Researcher: The target is a DUF4878 domain-containing protein from Bacteroidota.

Target sequence: MKRTFILSLSLLMILACNDASSGYAKAEDAEEAGREFIRASLDGDYDKAKFFLYEDTTNTNLTLLDRWKRDYNSLSEEDKVGYKNASITALNILPVNDSIVNYTYTNTFKQKDTTTLKIVQIRGEWLVDFKDLH

Starting nanobody: DVQLVESGGGVVQPGGSLRLSCVASGYTGNIAGMGWYRQAPGKEREKVAHITSSGGTIYADSAKGRFTISRDESKNTVYLQMNSLRPEDTAAYYCRAILFVFLVSYWGQGTLVTVSS

Computed backbone of the complex, before any changes:
Amino acid sequence: MKRTFILSLSLLMILACNDASSGYAKAEDAEEAGREFIRASLDGDYDKAKFFLYEDTTNTNLTLLDRWKRDYNSLSEEDKVGYKNASITALNILPVNDSIVNYTYTNTFKQKDTTTLKIVQIRGEWLVDFKDLH
Amino acid sequence: DVQLVESGGGVVQPGGSLRLSCVASGYTGNIAGMGWYRQAPGKEREKVAHITSSGGTIYADSAKGRFTISRDESKNTVYLQMNSLRPEDTAAYYCRAILFVFLVSYWGQGTLVTVSS
Repeated sequence: MKRTFILSLSLLMILACNDASSGYAKAEDAEEAGREFIRASLDGDYDKAKFFLYEDTTNTNLTLLDRWKRDYNSLSEEDKVGYKNASITALNILPVNDSIVNYTYTNTFKQKDTTTLKIVQIRGEWLVDFKDLH
Repeated sequence: DVQLVESGGGVVQPGGSLRLSCVASGYTGNIAGMGWYRQAPGKEREKVAHITSSGGTIYADSAKGRFTISRDESKNTVYLQMNSLRPEDTAAYYCRAILFVFLVSYWGQGTLVTVSS
């Protein structure tokens, strides 16, 4: 049976699209940027979260991400496992303009409240403006 | 852990004013933003106002022009000034703090606001 050869070609094409220096692919839209950033945050994956972070000229977002990493490292293993197993539910992905999208979501661990991320487009790349979450 | 304690609720006549306070204690350096939510009997909890770490403010349509959120960083306290109160503002009011870690929230125990003649 000859179906095994198809998987090899698909895997090669995926690897060719990735940024080899970071190992992450740029988000194709605001939904992907938001989802990937939230997943990184739930997983404690600083490098991935930073990849999707808008680094503003005042370094405010990077400073806040560094504080997030310190606080993540202080969590109990039980809480870390709970967040890693949490699902993300996008509730509303609302364009504000051509360069700004509000991504409203909830997750399945500890509470059902909603959070809104501001996603910005910079030179065709969608990134999370972390300081404006609400 | 962050702990949030609300105060300033009470009974007031229509057209009156109240100022709610929420004091944050514990490890407060991780707070990304703070806000106020309310829940009337038989209704879902709804956002009223929020203030971000950069000082930006966001209001529900029902609150715009009547309510003002503000922050006293020296006291780790957020306020909700509520003016021109109406019977439909009657609810339990909850303070919310969003933490940068996991993008999750802590909630206060709530303070009751009753607007009736």

Modeller: Every structure and outcome here is computed, with nothing measured in a lab.

Researcher: Numbering sequentially along each chain, what do the nanobody substitutions F100K and F102Y do?

Modeller: The pair scores far below the starting design. In CDR3, F100 lay against the target's L64, W68 and F130, and F102 against S41, L42, Y72, L75 and Y83. The variant cannot be placed reliably, so its contacts are unknown. A charge may be unwelcome on that hydrophobic surface, but the substitutions' effects cannot be separated.

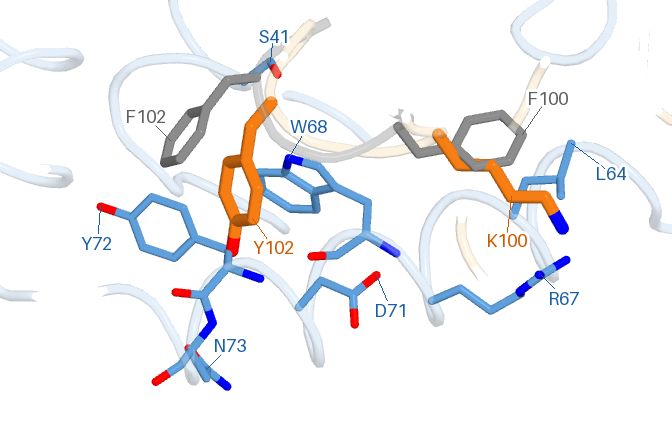
F100K and F102Y, overlaid on the earlier pose near L64, W68 and Y72, with old side chains gray, new ones orange and target residues blue. These views use one predicted model apiece and draw its polar contacts as dashes; a bond that most other predictions lack is treated as absent in the text.

Researcher: What about S53A, F102I and S105A?

Modeller: Together they are computed to be favorable and become the incumbent. In CDR2, position 53 exchanges a hydrogen bond to the target's K131 backbone for nonpolar contact with L64. The smaller I102 keeps target Y72 and Y83, while position 105 still only grazes the surface. Binder N30 and W107 gain hydrogen bonds to target D71 and D113. No single substitution can take the credit.

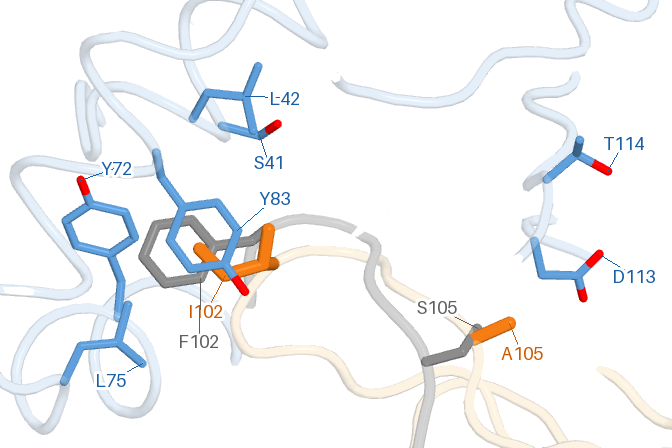
F102I and S105A, with target Y72, Y83 and D113.

Researcher: And I58L with I98A?

Modeller: That variant underperforms the incumbent in silico. L58 in CDR2 still meets the target's H134, but shortening I98 in CDR3 removes its contacts with T115, L133 and H134. That loss is the likelier cause.

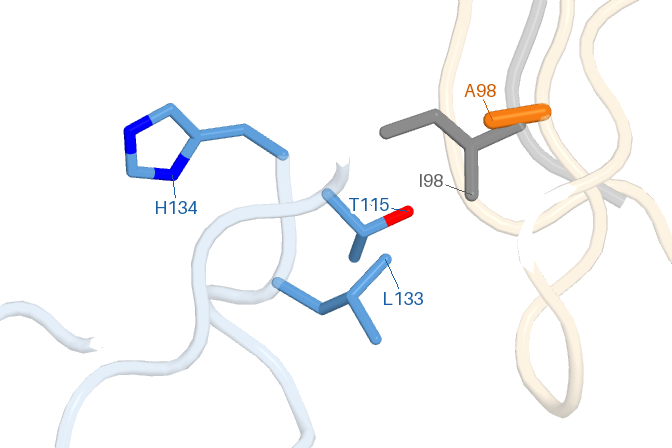
I98A beside target T115, L133 and H134.

Researcher: How does F100L fare?

Modeller: It scores far above the incumbent and replaces it. Leucine retains the target's L64, W68 and F130 and adds R67, while neighboring binder V101 gains contact with target Y72. A smaller, flexible hydrophobe probably fits this helix face better than a flat ring.

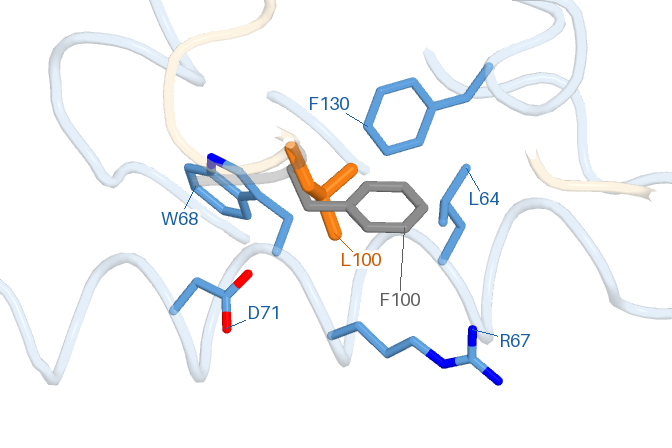
F100L among target L64, R67, W68 and F130.

Researcher: What happens with L100Y?

Modeller: It is expected to be a much weaker binder. Tyrosine reaches the same hydrophobic residues but loses target R67, and binder V101 loses both its backbone hydrogen bond to W68 and its contact with Y72. The bulkier ring seems to unsettle its neighbor.

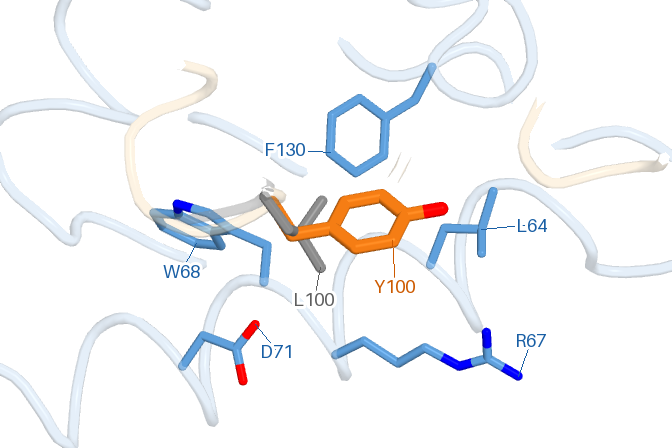
L100Y among target L64, R67, W68 and F130.

Researcher: What does A105M do?

Modeller: It is predicted to diminish binding. Alanine hardly met the target, whereas methionine rests against D113. Meanwhile, binder V101 and L103 lose backbone hydrogen bonds to target W68 and Y105, suggesting that the added bulk disturbs CDR3.

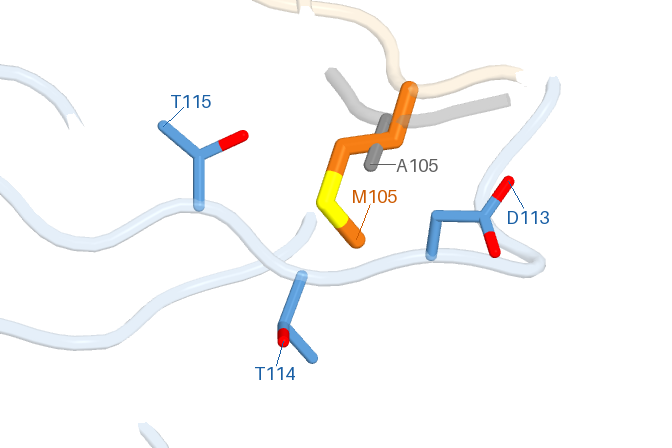
A105M near target D113, T114 and T115.

Researcher: Suppose the round combines A53I, I98L and I102V.

Modeller: The combination scores below the incumbent. I53 still touches target L64, L98 adds T115 to L133 and H134, and V102 keeps Y83 while swapping F109 for Y72. These modest changes don't explain the result, though binder L103 again loses its hydrogen bond to target Y105.

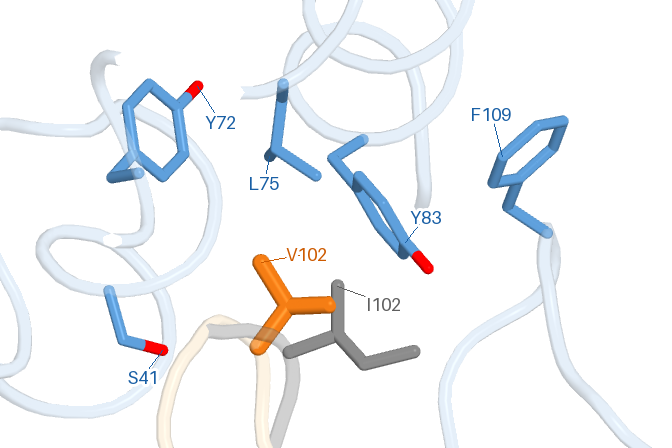
I102V near target Y72, Y83 and F109.

Researcher: How about A53F, R96Y and L100H?

Modeller: They are computed to be strongly unfavorable, and the nanobody shifts on the target. F53 adds target T60, but replacing R96 in CDR3 removes a hydrogen bond to the T114 backbone, and the more polar H100 retains only W68. Binder N30 also loses its hydrogen bonds to D71. Any of the substitutions could contribute.

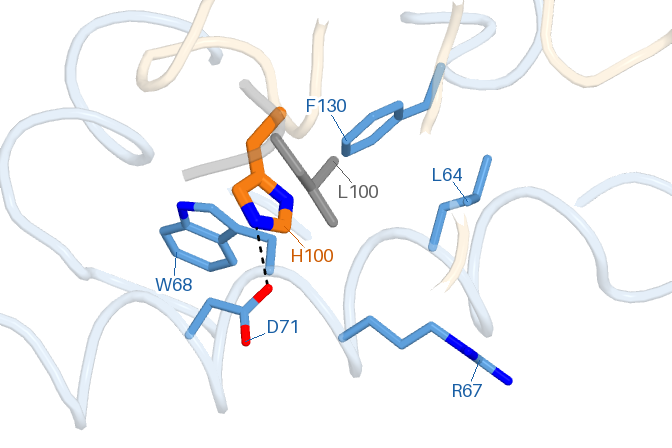
L100H near target L64, W68 and F130.

Researcher: And L100I, I102Y and L103I?

Modeller: This set underperforms in silico. I100 loses target R67, Y102 trades F109 for L75, and I103 preserves leucine's contacts with Y105, T115, F130 and L133. Isoleucine's branching near the backbone may fit position 100 less well, but this round doesn't isolate it.

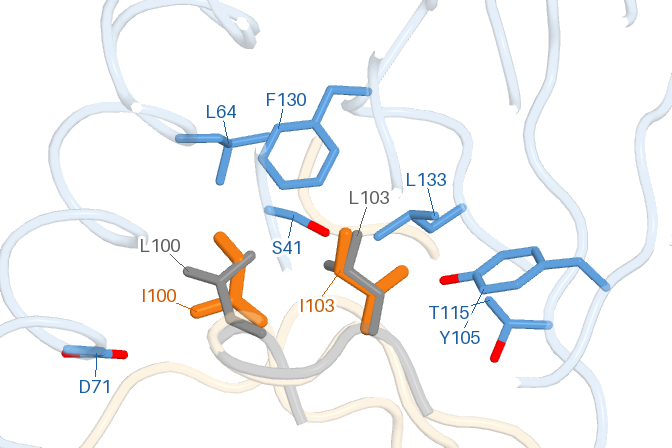
L100I and L103I, with target L64, Y105, F130 and L133.

Researcher: What comes of N30Q, A32I and Y106D?

Modeller: The result is expected to be a weaker binder. In CDR1, Q30 moves its side-chain hydrogen bond from target D71 to R67, and I32 makes fuller contact with L133. In CDR3, D106 gives up tyrosine's contact with target K110 for a salt bridge to K112. The gains may not offset the weaker hold on D71.

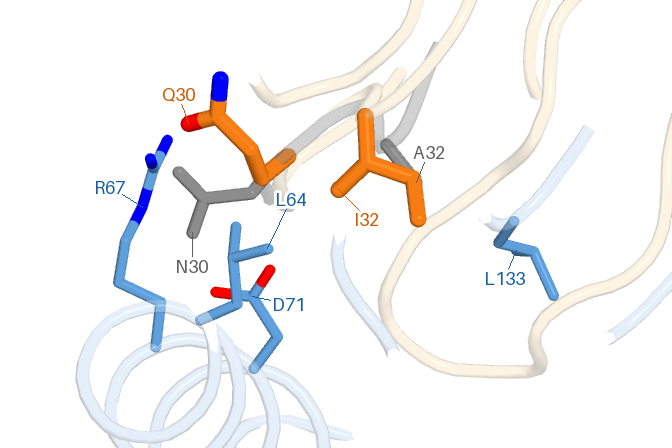
N30Q and A32I, with target R67, D71 and L133.

Researcher: What about A53E alone?

Modeller: It scores below the incumbent. Glutamate keeps alanine's contact with target L64, reaches K131 and forms a salt bridge with R67. The contacts don't explain the decline, though stripping water from a charge beside L64 could be costly.

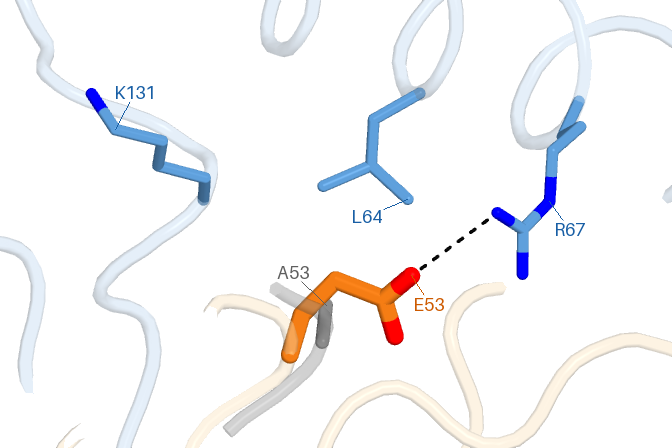
A53E among target L64, R67 and K131.

Researcher: And S54N?

Modeller: The substitution is computed to be unfavorable. This CDR2 serine lay against target K131, while asparagine touches T60 instead, and binder V104 loses contact with K110. Staying close to K131 may matter here.

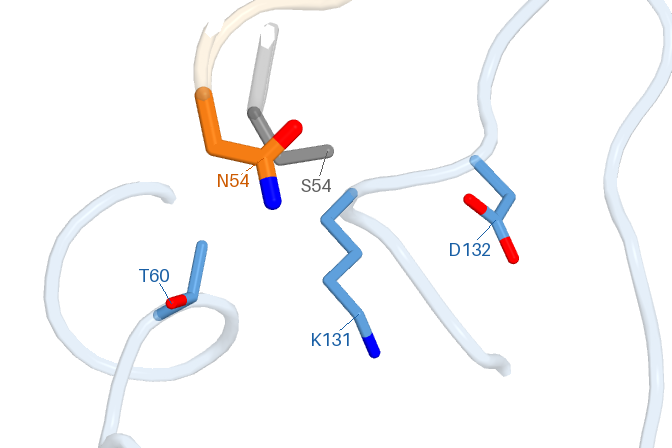
S54N near target T60, K131 and D132.

Researcher: How do S54E and L103Y fare?

Modeller: They are predicted to diminish binding. E54 also leaves target K131 for T60, and forms a salt bridge with R67. Y103 adds F37 and a hydrogen bond to S41 but loses the backbone bond to target Y105. Binder A53 comes away from L64 too, so the larger side chains may displace useful contacts.

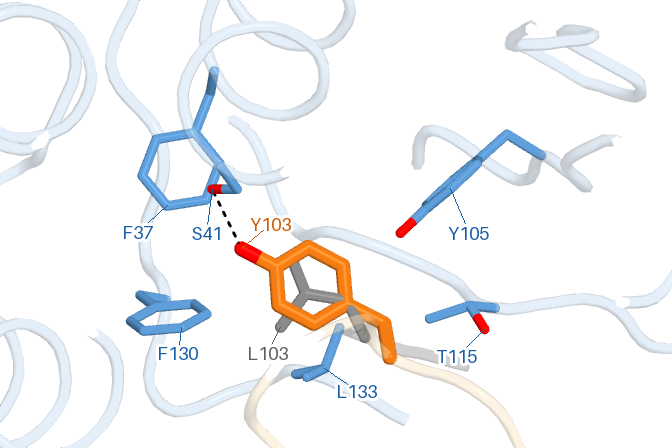
L103Y among target F37, S41, Y105 and F130.

Researcher: What about S54G with L103Q?

Modeller: This pair outperforms the incumbent in silico and takes its place. G54 and neighboring A53 now form backbone-to-backbone hydrogen bonds with target K131, perhaps because glycine lets the loop approach closely. Q103 keeps leucine's F130 and L133 contacts and its backbone bond to T115, while its amide bonds to target S41 and Y105. Either substitution, or both, could be responsible.

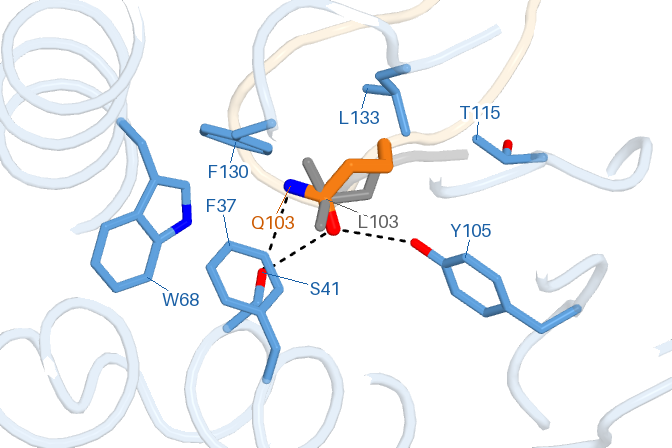
L103Q among target S41, Y105, T115, F130 and L133.

Researcher: And I98T with L100Q?

Modeller: They score far below the incumbent. T98 only brushes target L133, losing T115 and H134, while Q100 keeps W68 but loses R67 and F130. Binder V101 also loses its hydrogen bond to W68. Polar side chains appear poorly suited to these largely hydrophobic sites.

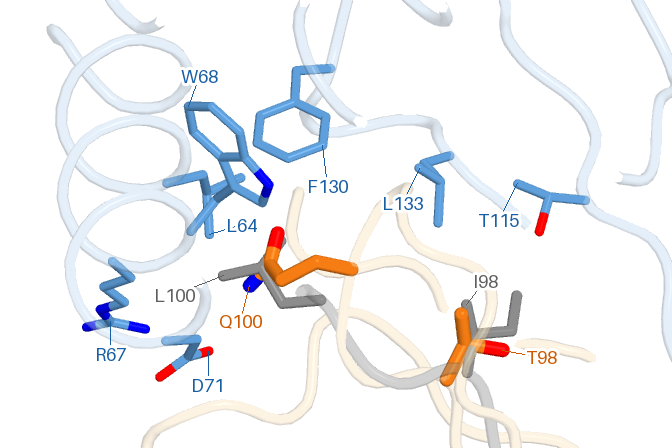
I98T and L100Q, with target W68, F130, L133 and H134.

Researcher: Which design comes out best overall?

Modeller: The one carrying S53A, S54G, F100L, F102I, L103Q and S105A. It scores far above the start, with a confidently predicted interface.

Its sequence: DVQLVESGGGVVQPGGSLRLSCVASGYTGNIAGMGWYRQAPGKEREKVAHITAGGGTIYADSAKGRFTISRDESKNTVYLQMNSLRPEDTAAYYCRAILLVIQVAYWGQGTLVTVSS

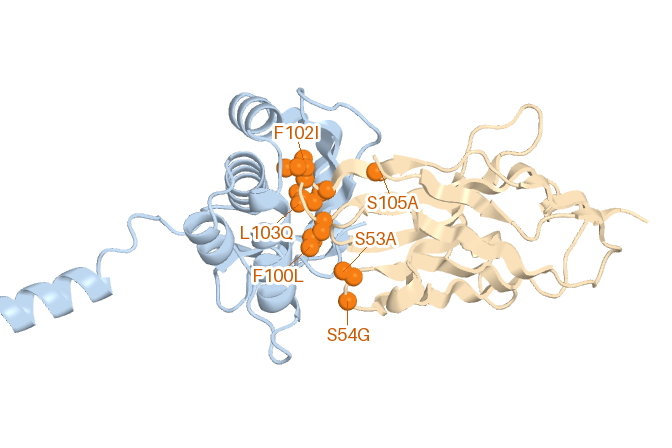
The final complex, with the target pale blue, the binder pale orange and side chains that differ from the start as orange spheres.

Researcher: So what does this target want from a binder?

Modeller: The predictions favor a CDR3 built around aliphatic side chains. Leucine at 100, against target R67, W68 and F130, has the clearest support. Binder I98 covers target L133 and H134, while V101 and I102 cover Y72, L75 and Y83 between them. Glutamine fits at 103, where target S41 and Y105 offer hydrogen-bond partners.

Around this core, the models favor small residues at binder positions 53 and 54, close to the target's K131 backbone, and at 105. They also keep binder N30 bonded to target D71, and R96 to D113 and T114. They argue against rings or polar groups at 100, shortening 98, bulk at 105, and added salt bridges as a goal in themselves. Much of this rests on grouped substitutions, so it is less certain than the preference for leucine at 100.